# Reshaping a minibinder for a Kelch repeat protein

The binder covers a patch of β-strands and loops on a Kelch repeat-containing protein from Caenorhabditis. The patch offers an exposed strand edge, hydrophobic side chains and a few flanking arginines. All structures and outcomes here are computed, and none comes from an assay.

Target sequence: MSCFQVEIFDRRAHKWRPGPSMLNVRSGAGVTVHDRKIIAVGGHKGPEIHRSAEILIGDEWMELSNMAIPRRNTAAAALNGLLYAVGGDDGSSNLSTIECIQLTEKTESQWKIIDAPMSQGRSYAGIALIPKEF

Starting binder, 81 residues: MASFVKLVRISDDGEEVDEGDPDPDPDDKFTIRATAVLTTPNGQVYLAVISAKSKKELKKILKDLEKLADKLDATLIKVKS

Folding the sequences together gives this model.
Amino acid sequence: MSCFQVEIFDRRAHKWRPGPSMLNVRSGAGVTVHDRKIIAVGGHKGPEIHRSAEILIGDEWMELSNMAIPRRNTAAAALNGLLYAVGGDDGSSNLSTIECIQLTEKTESQWKIIDAPMSQGRSYAGIALIPKEF
Amino acid sequence: MASFVKLVRISDDGEEVDEGDPDPDPDDKFTIRATAVLTTPNGQVYLAVISAKSKKELKKILKDLEKLADKLDATLIKVKS
Repeated sequence: MSCFQVEIFDRRAHKWRPGPSMLNVRSGAGVTVHDRKIIAVGGHKGPEIHRSAEILIGDEWMELSNMAIPRRNTAAAALNGLLYAVGGDDGSSNLSTIECIQLTEKTESQWKIIDAPMSQGRSYAGIALIPKEF
Repeated sequence: MASFVKLVRISDDGEEVDEGDPDPDPDDKFTIRATAVLTTPNGQVYLAVISAKSKKELKKILKDLEKLADKLDATLIKVKS
């Protein structure tokens, strides 16, 4: 039996069909869009909590570099060319940390923890990072 | 708690434009979660963050998004999370 995390609605047939398979199973991933490309951040596969993220380019998922902290139930947002991962949990505690990575055409970017944590650790279902120039 | 959909329009530079009530329910243990992405022919992107109490409620929400995709002539992709 197949389990498809990504599905595309076929409007002519009025049915859902499998989309491009992600590289990892990502329950509780943060999902956002940058430059019309879907990004999935963190999540877990059974007991394994991911540090990785991936971006859909065309019909292929491509891995981004690993986050500093494994995060499930994390929020993802893209703003001003940066991809943010906010909170979540690492399997032990709710995380107060935020990390971001520069989304560039060059693949050398690394995640950096922002020196401005939330006041409490939080697992999020969805997120609005209210943009304010920092 | 009721199922909800937060519909967010994504600008061309990646900024979210919040068009819905952001009511993040911390009771994740009893909800089905998905994110749907609609992309119009002119490249406008909408992100629908879905929290549903049941598979039946999820199907109702997805049916509404299918109609929206038809109205906008948009592609519709969902990602289970």

Each variant makes swaps in the binder and is compared with the baseline, the best design so far.

## Asp13Asn and Asp73Glu

Both positions lie in loops. Asp13 grazes target Asn80, and Asp73 forms a salt bridge with target Arg11. Are these swaps likely to strengthen binding?

Prediction: No, they probably weaken it. The binder shifts, Asn13 finds no steady partner and Glu73 only brushes Arg11. Binder Ala74 gains a backbone hydrogen bond to Arg11, but binder Asp70 loses its salt bridge, so lost charge pairing may contribute.

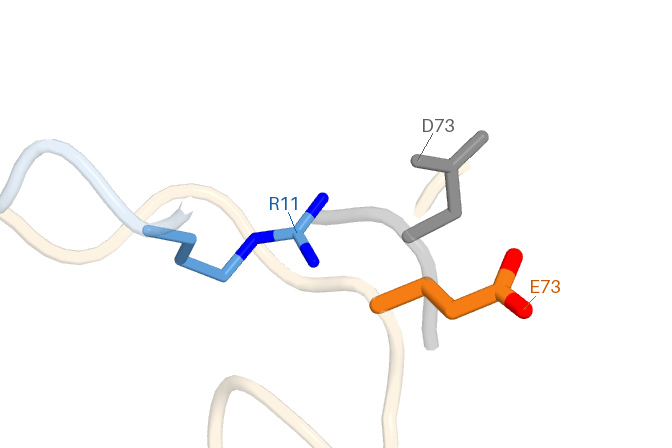
Asp73Glu beside target Arg11, with the old side chain gray, the new orange and the target blue. These views use one predicted model apiece and draw its polar contacts as dashes; the description keeps to bonds found in a majority of the models.

## Glu66Trp and Ile77Met

Helix residue Glu66 rests against target Phe9 and hydrogen-bonds to Trp16. Strand residue Ile77 contacts target Ile8 and Ile38. Would these swaps strengthen the grip?

Prediction: No, they weaken it greatly, and no reliable complex emerges. Tryptophan cannot accept glutamate's hydrogen bond and methionine lacks isoleucine's strand-favoring branch, so either could be responsible.

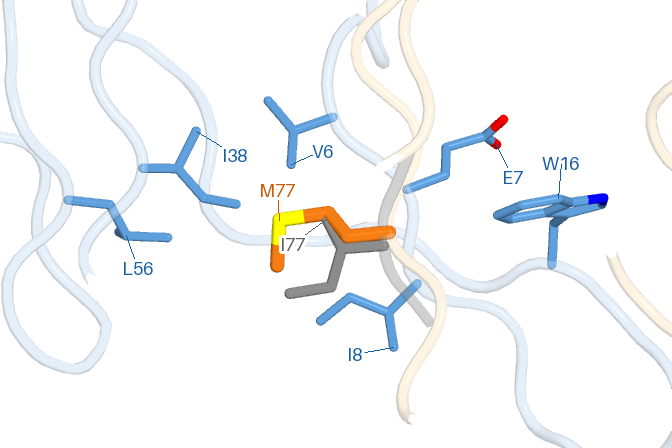
Ile77Met near target Val6, Ile8 and Ile38.

## Leu47Met and Glu66Lys

Strand residue Leu47 lightly touches target Val31, Thr32 and Val33, while Glu66 bonds to target Trp16. Would skipping this variant mean missing a better binder?

Prediction: No, binding declines steeply, with no dependable placement. Lysine also removes the acceptor at 66, a plausible cause, though Met47 may share the blame.

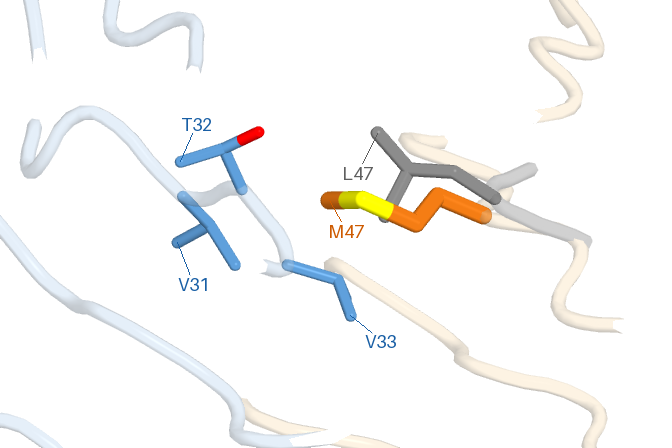
Leu47Met, overlaid on the baseline pose, by target Val31, Thr32 and Val33.

## Ala69Tyr and Lys80Gln

Helix residue Ala69 grazes target Arg11, and strand residue Lys80 pairs backbones with target Gln5. How do these swaps alter the interaction?

Prediction: It is greatly diminished, and the binder's position is uncertain. Tyrosine may crowd the space beside Arg11, or the lost charge at 80 may matter.

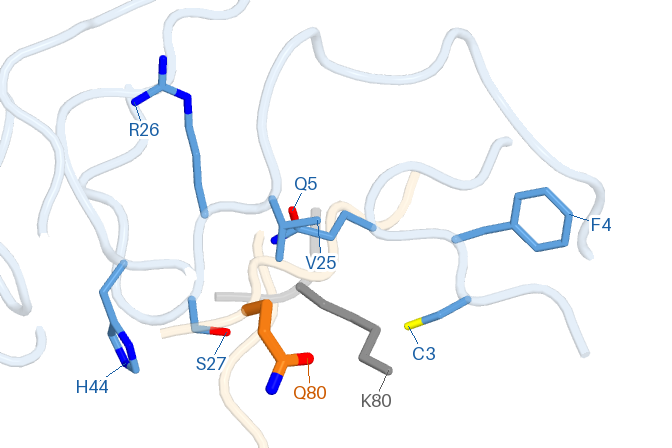
Lys80Gln, overlaid on the baseline pose, near target Gln5 and Arg26.

## Gly43Pro and Asp70Leu

The backbone of strand residue Gly43 hydrogen-bonds to target Arg36, and helix residue Asp70 pairs with target Arg11. Is tighter binding likely?

Prediction: No, it is probably far weaker, with no convincing complex. Proline restricts the backbone and leucine cannot form a salt bridge, so both contacts may suffer.

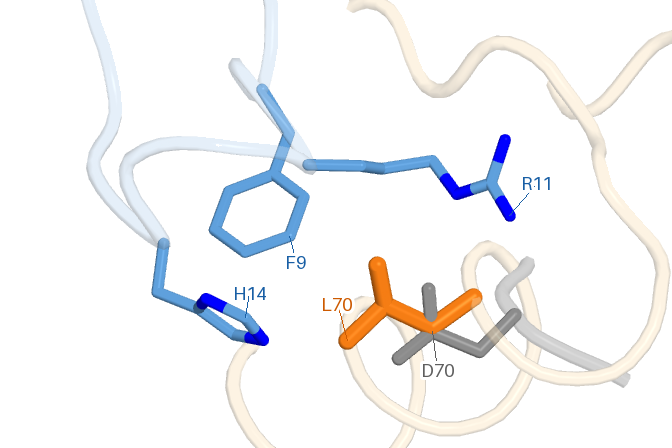
Asp70Leu, overlaid on the baseline pose, near target Phe9, Arg11 and His14.

## Val49Arg and Asp73Glu

Strand residue Val49 scarcely reaches target Ala125 and Gly126, while Asp73 pairs with target Arg11. Would these swaps strengthen the grip?

Prediction: Yes, and this variant becomes the baseline. In a shifted pose, Arg49 hydrogen-bonds to the backbones of target Val31 and Ala76. Binder Glu16 bonds to target Thr32, and binder Leu47 settles against target Val33. Both salt bridges to Arg11 again give way to the Ala74 bond. Arginine's long reach toward backbone carbonyls is a likely source of the gain, although it is never tested alone.

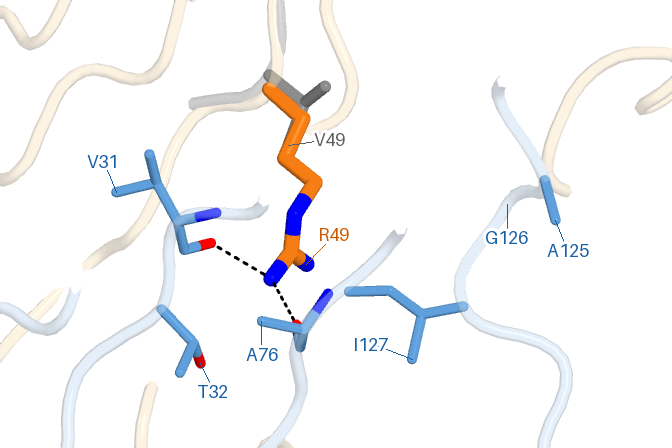
Val49Arg near target Val31, Thr32 and Ala76.

## Ile10Val and Asp13Asn

Neither strand residue Ile10 nor loop residue Asp13 now touches the target steadily. Would skipping this variant mean missing a better binder?

Prediction: Yes, it binds better, and both swaps join the baseline. Asn13 hydrogen-bonds to target Asn80, backbone to backbone included, while Val10 makes no steady contact. Binder Leu62 meets target Trp16, though contacts with target Leu79 and Thr32 lapse. Asn13 found no partner in the first variant, so its value probably depends on the surrounding swaps and pose.

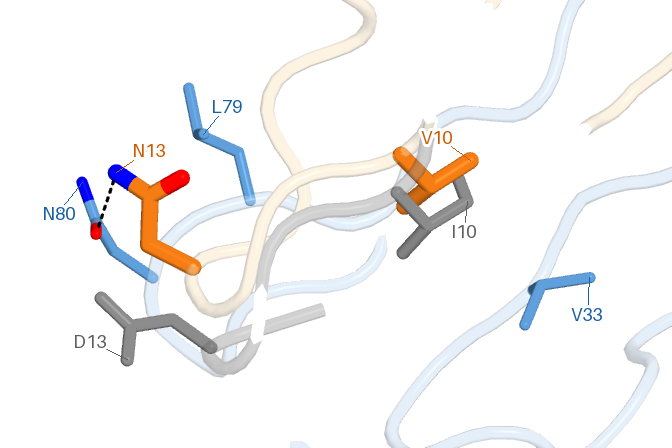
Asp13Asn and Ile10Val with target Val33, Leu79 and Asn80.

## Arg49Thr and Lys80Glu

Arg49 bonds to the backbone of target Val31, and Lys80 to that of target Gln5. How do these swaps alter the interaction?

Prediction: It is greatly diminished. The binder shifts, Thr49 loses steady contact and Glu80 only skims Gln5. Binder Asn13 and Val45 also lose contacts with target Asn80 and Arg36. Threonine is probably too short to replace arginine, but the charge reversal at 80 may also hurt.

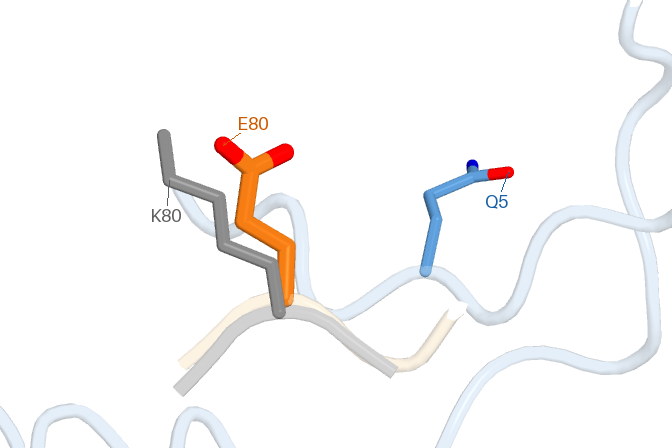
Lys80Glu beside target Gln5.

## Glu73Asp and Ile77Thr

Glu73 brushes target Arg11, and Ile77 lies against target Ile8 and Ile38. Are these swaps likely to strengthen binding?

Prediction: No, they are probably neutral, so the baseline stays. Binder Asp73 and Asp70 regain their salt bridges to Arg11 as the Ala74 bond disappears. Thr77, branched like isoleucine, keeps both contacts. Either each swap matters little or their effects cancel.

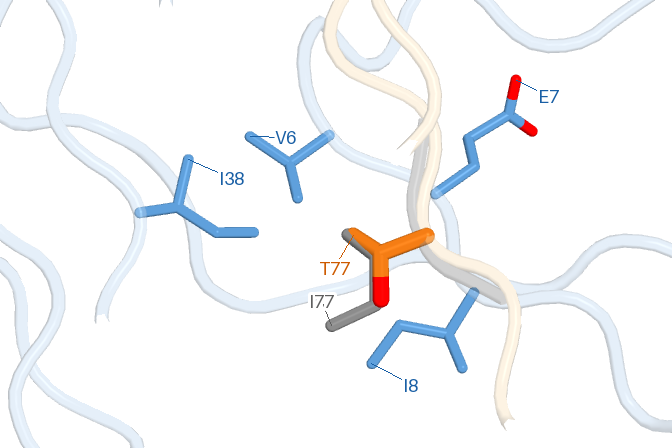
Ile77Thr near target Ile8 and Ile38.

## Leu47His and Glu66Asp

Leu47 rests on target Val33, and Glu66 contacts target Phe9 and Trp16. Would these swaps strengthen the grip?

Prediction: No, they weaken it sharply, leaving no trustworthy pose. Aspartate keeps the charge but may fall short of Trp16, and polar histidine may suit Val33 poorly.

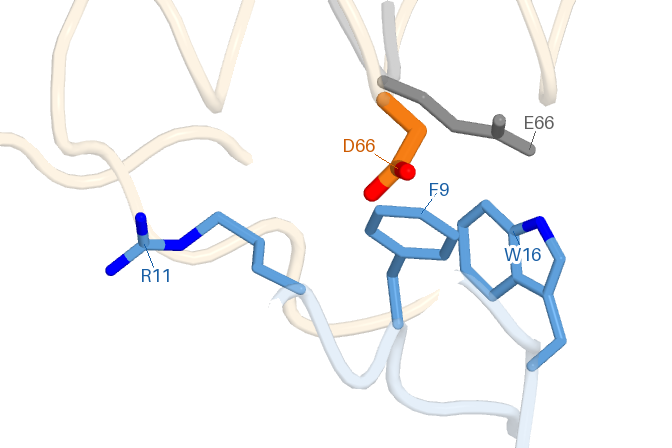
Glu66Asp, overlaid on the baseline pose, near target Phe9, Arg11 and Trp16.

## Leu62Ala and Ala74Ile

Helix residue Leu62 leans on target Trp16, and loop residue Ala74 bonds through its backbone to target Arg11. Would skipping this variant mean missing a better binder?

Prediction: No, binding falls steeply and the placement is unreliable. Alanine offers Trp16 less hydrophobic surface, while isoleucine may strain the loop.

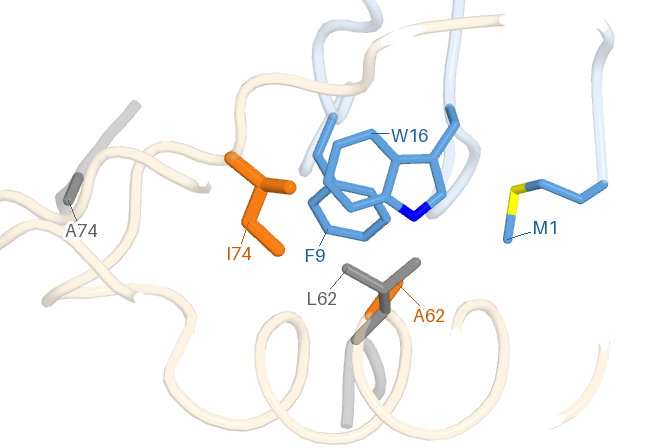
Ala74Ile and Leu62Ala, overlaid on the baseline pose, with target Phe9 and Trp16.

## Lys55Glu and Ile61Val

Lys55 and Ile61 sit in the helix, neither in steady contact with the target. How do these swaps alter the interaction?

Prediction: It is enhanced, and both swaps enter the baseline. Neither new residue touches the target steadily, and binder Pro26 loses contact with target Tyr124. The contacts do not explain this gain.

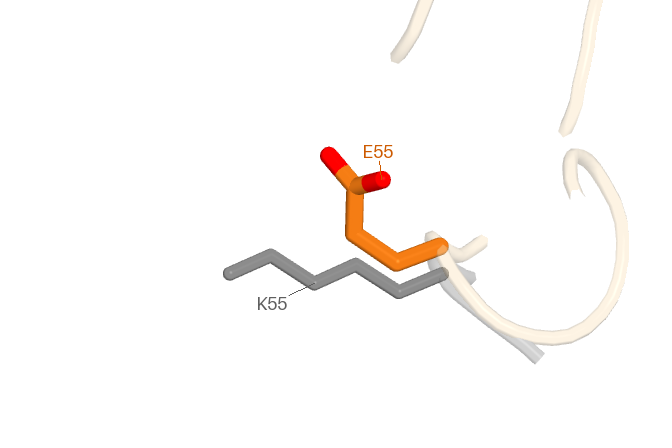
Lys55Glu, with no target residue close enough to draw.

## Lys80Arg and Ser81Gln

Lys80 pairs with and rests against target Gln5. Terminal Ser81 nestles against target Gly28 and Ala29, hydrogen-bonding to both backbones. Is tighter binding likely?

Prediction: No, the swaps are probably neutral and are not kept. Arg80 preserves lysine's charge and contacts. Gln81 keeps both bonds but leans on target Val31 instead, and binder Arg49 loses its bond to target Ala76. The preserved backbone pairing may explain the tolerance.

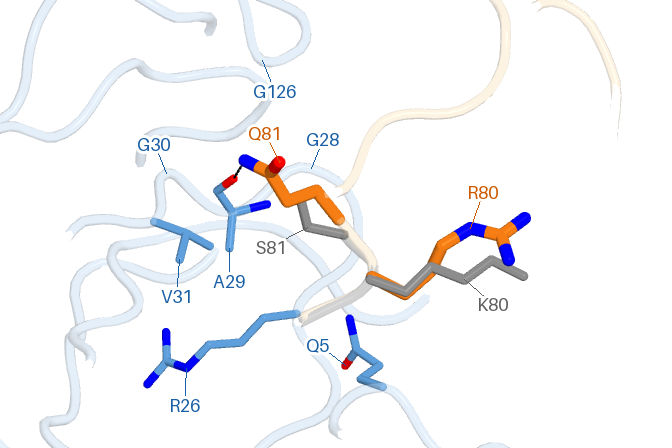
Ser81Gln and Lys80Arg near target Gln5, Gly28, Ala29 and Val31.

## Ala52Val and Ser81Gln

Strand residue Ala52 has no steady target contact, while Ser81 holds target Gly28 and Ala29. Would these swaps strengthen the grip?

Prediction: No, they weaken it. Gln81 behaves as before and Val52 finds no partner, but the binder shifts. It gains contacts with target Thr32 and Val33 while losing the Asn13 bond to target Asn80 and the Arg49 bond to target Ala76. Since Gln81 is tolerated alongside Arg80, suspicion falls tentatively on Val52.

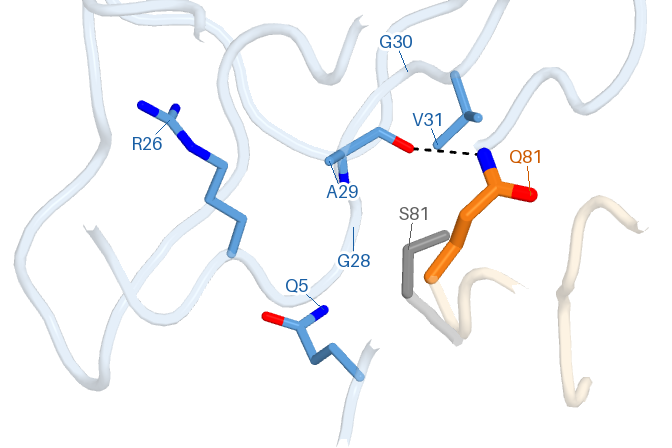
Ser81Gln near target Gly28, Ala29 and Val31.

## Ser3Ile and Phe4Tyr

In the binder's first strand, Ser3 has no steady target contact and Phe4 grazes target Leu129. Would skipping this variant mean missing a better binder?

Prediction: No, binding declines greatly, with no credible pose. Such sparse contacts do not explain the loss, which might instead involve the binder's own fold.

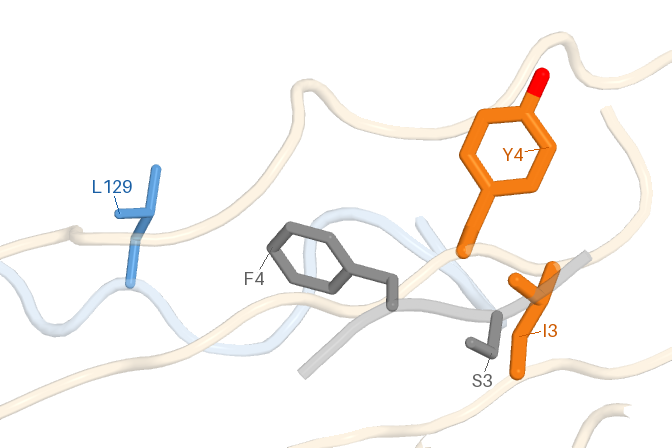
Phe4Tyr and Ser3Ile with target Leu129.

## Gly43Gln and Glu73Tyr

Gly43 bonds through its backbone to target Arg36, and Glu73 brushes target Arg11. How do these swaps alter the interaction?

Prediction: It is greatly diminished, and no dependable complex forms. Both replacements of Gly43 accompany large losses, suggesting a need for glycine's small size or flexibility, although bulky Tyr73 could also interfere.

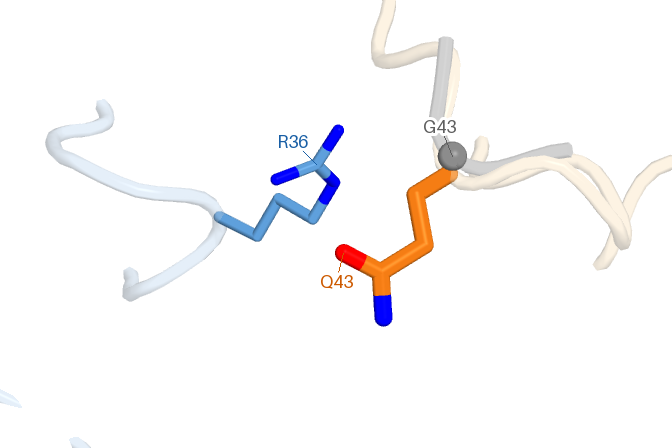
Gly43Gln, overlaid on the baseline pose, beside target Arg36.

## What the target asks of a binder

The best design carries Ile10Val, Asp13Asn, Val49Arg, Lys55Glu, Ile61Val and Asp73Glu. Its predicted binding is far better than the starting design's, and its interface is modelled with confidence.

Final sequence: MASFVKLVRVSDNGEEVDEGDPDPDPDDKFTIRATAVLTTPNGQVYLARISAKSEKELKKVLKDLEKLADKLEATLIKVKS

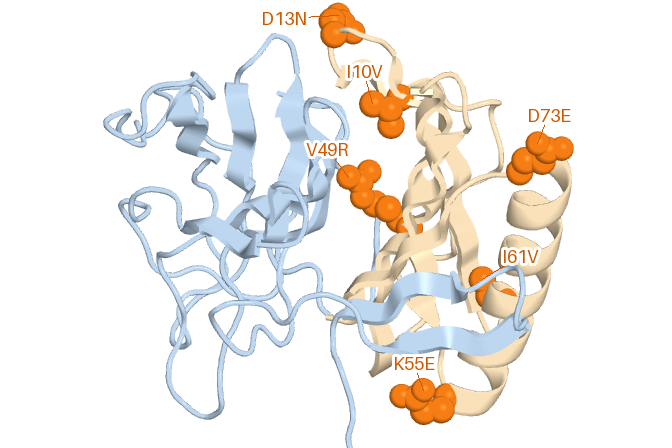
The final complex, with the target pale blue, the binder pale orange and changed side chains as orange spheres.

The predictions favor a binder strand, residues 76 to 81, that pairs with the backbones of target Phe9, Glu7, Gln5 and Gly28, with Lys78 adding a salt bridge to Glu7. Binder Val37, Leu47, Ile77 and Val79 cover the hydrophobic patch of target Val6, Ile8, Val31, Val33 and Ile38. Threonine appears tolerable at 77, and lysine or arginine at 80.

They also favor long hydrogen-bond donors: binder Arg49 reaches the backbones of target Val31 and Ala76, and binder Arg33 those of Ala29, Thr74 and Tyr124. At the edges, binder Asn13 meets target Asn80, binder Leu62 and Glu66 flank target Trp16, and binder Gly43 meets target Arg36. Salt bridges to target Arg11 appear dispensable.

The predictions disfavor replacing Gly43, Leu47 or Glu66, shortening Arg49 or Leu62, removing the positive charge at 80, and adding bulk at 69, 73 or 74. Each warning rests on paired swaps, so the blame on any single position remains an inference.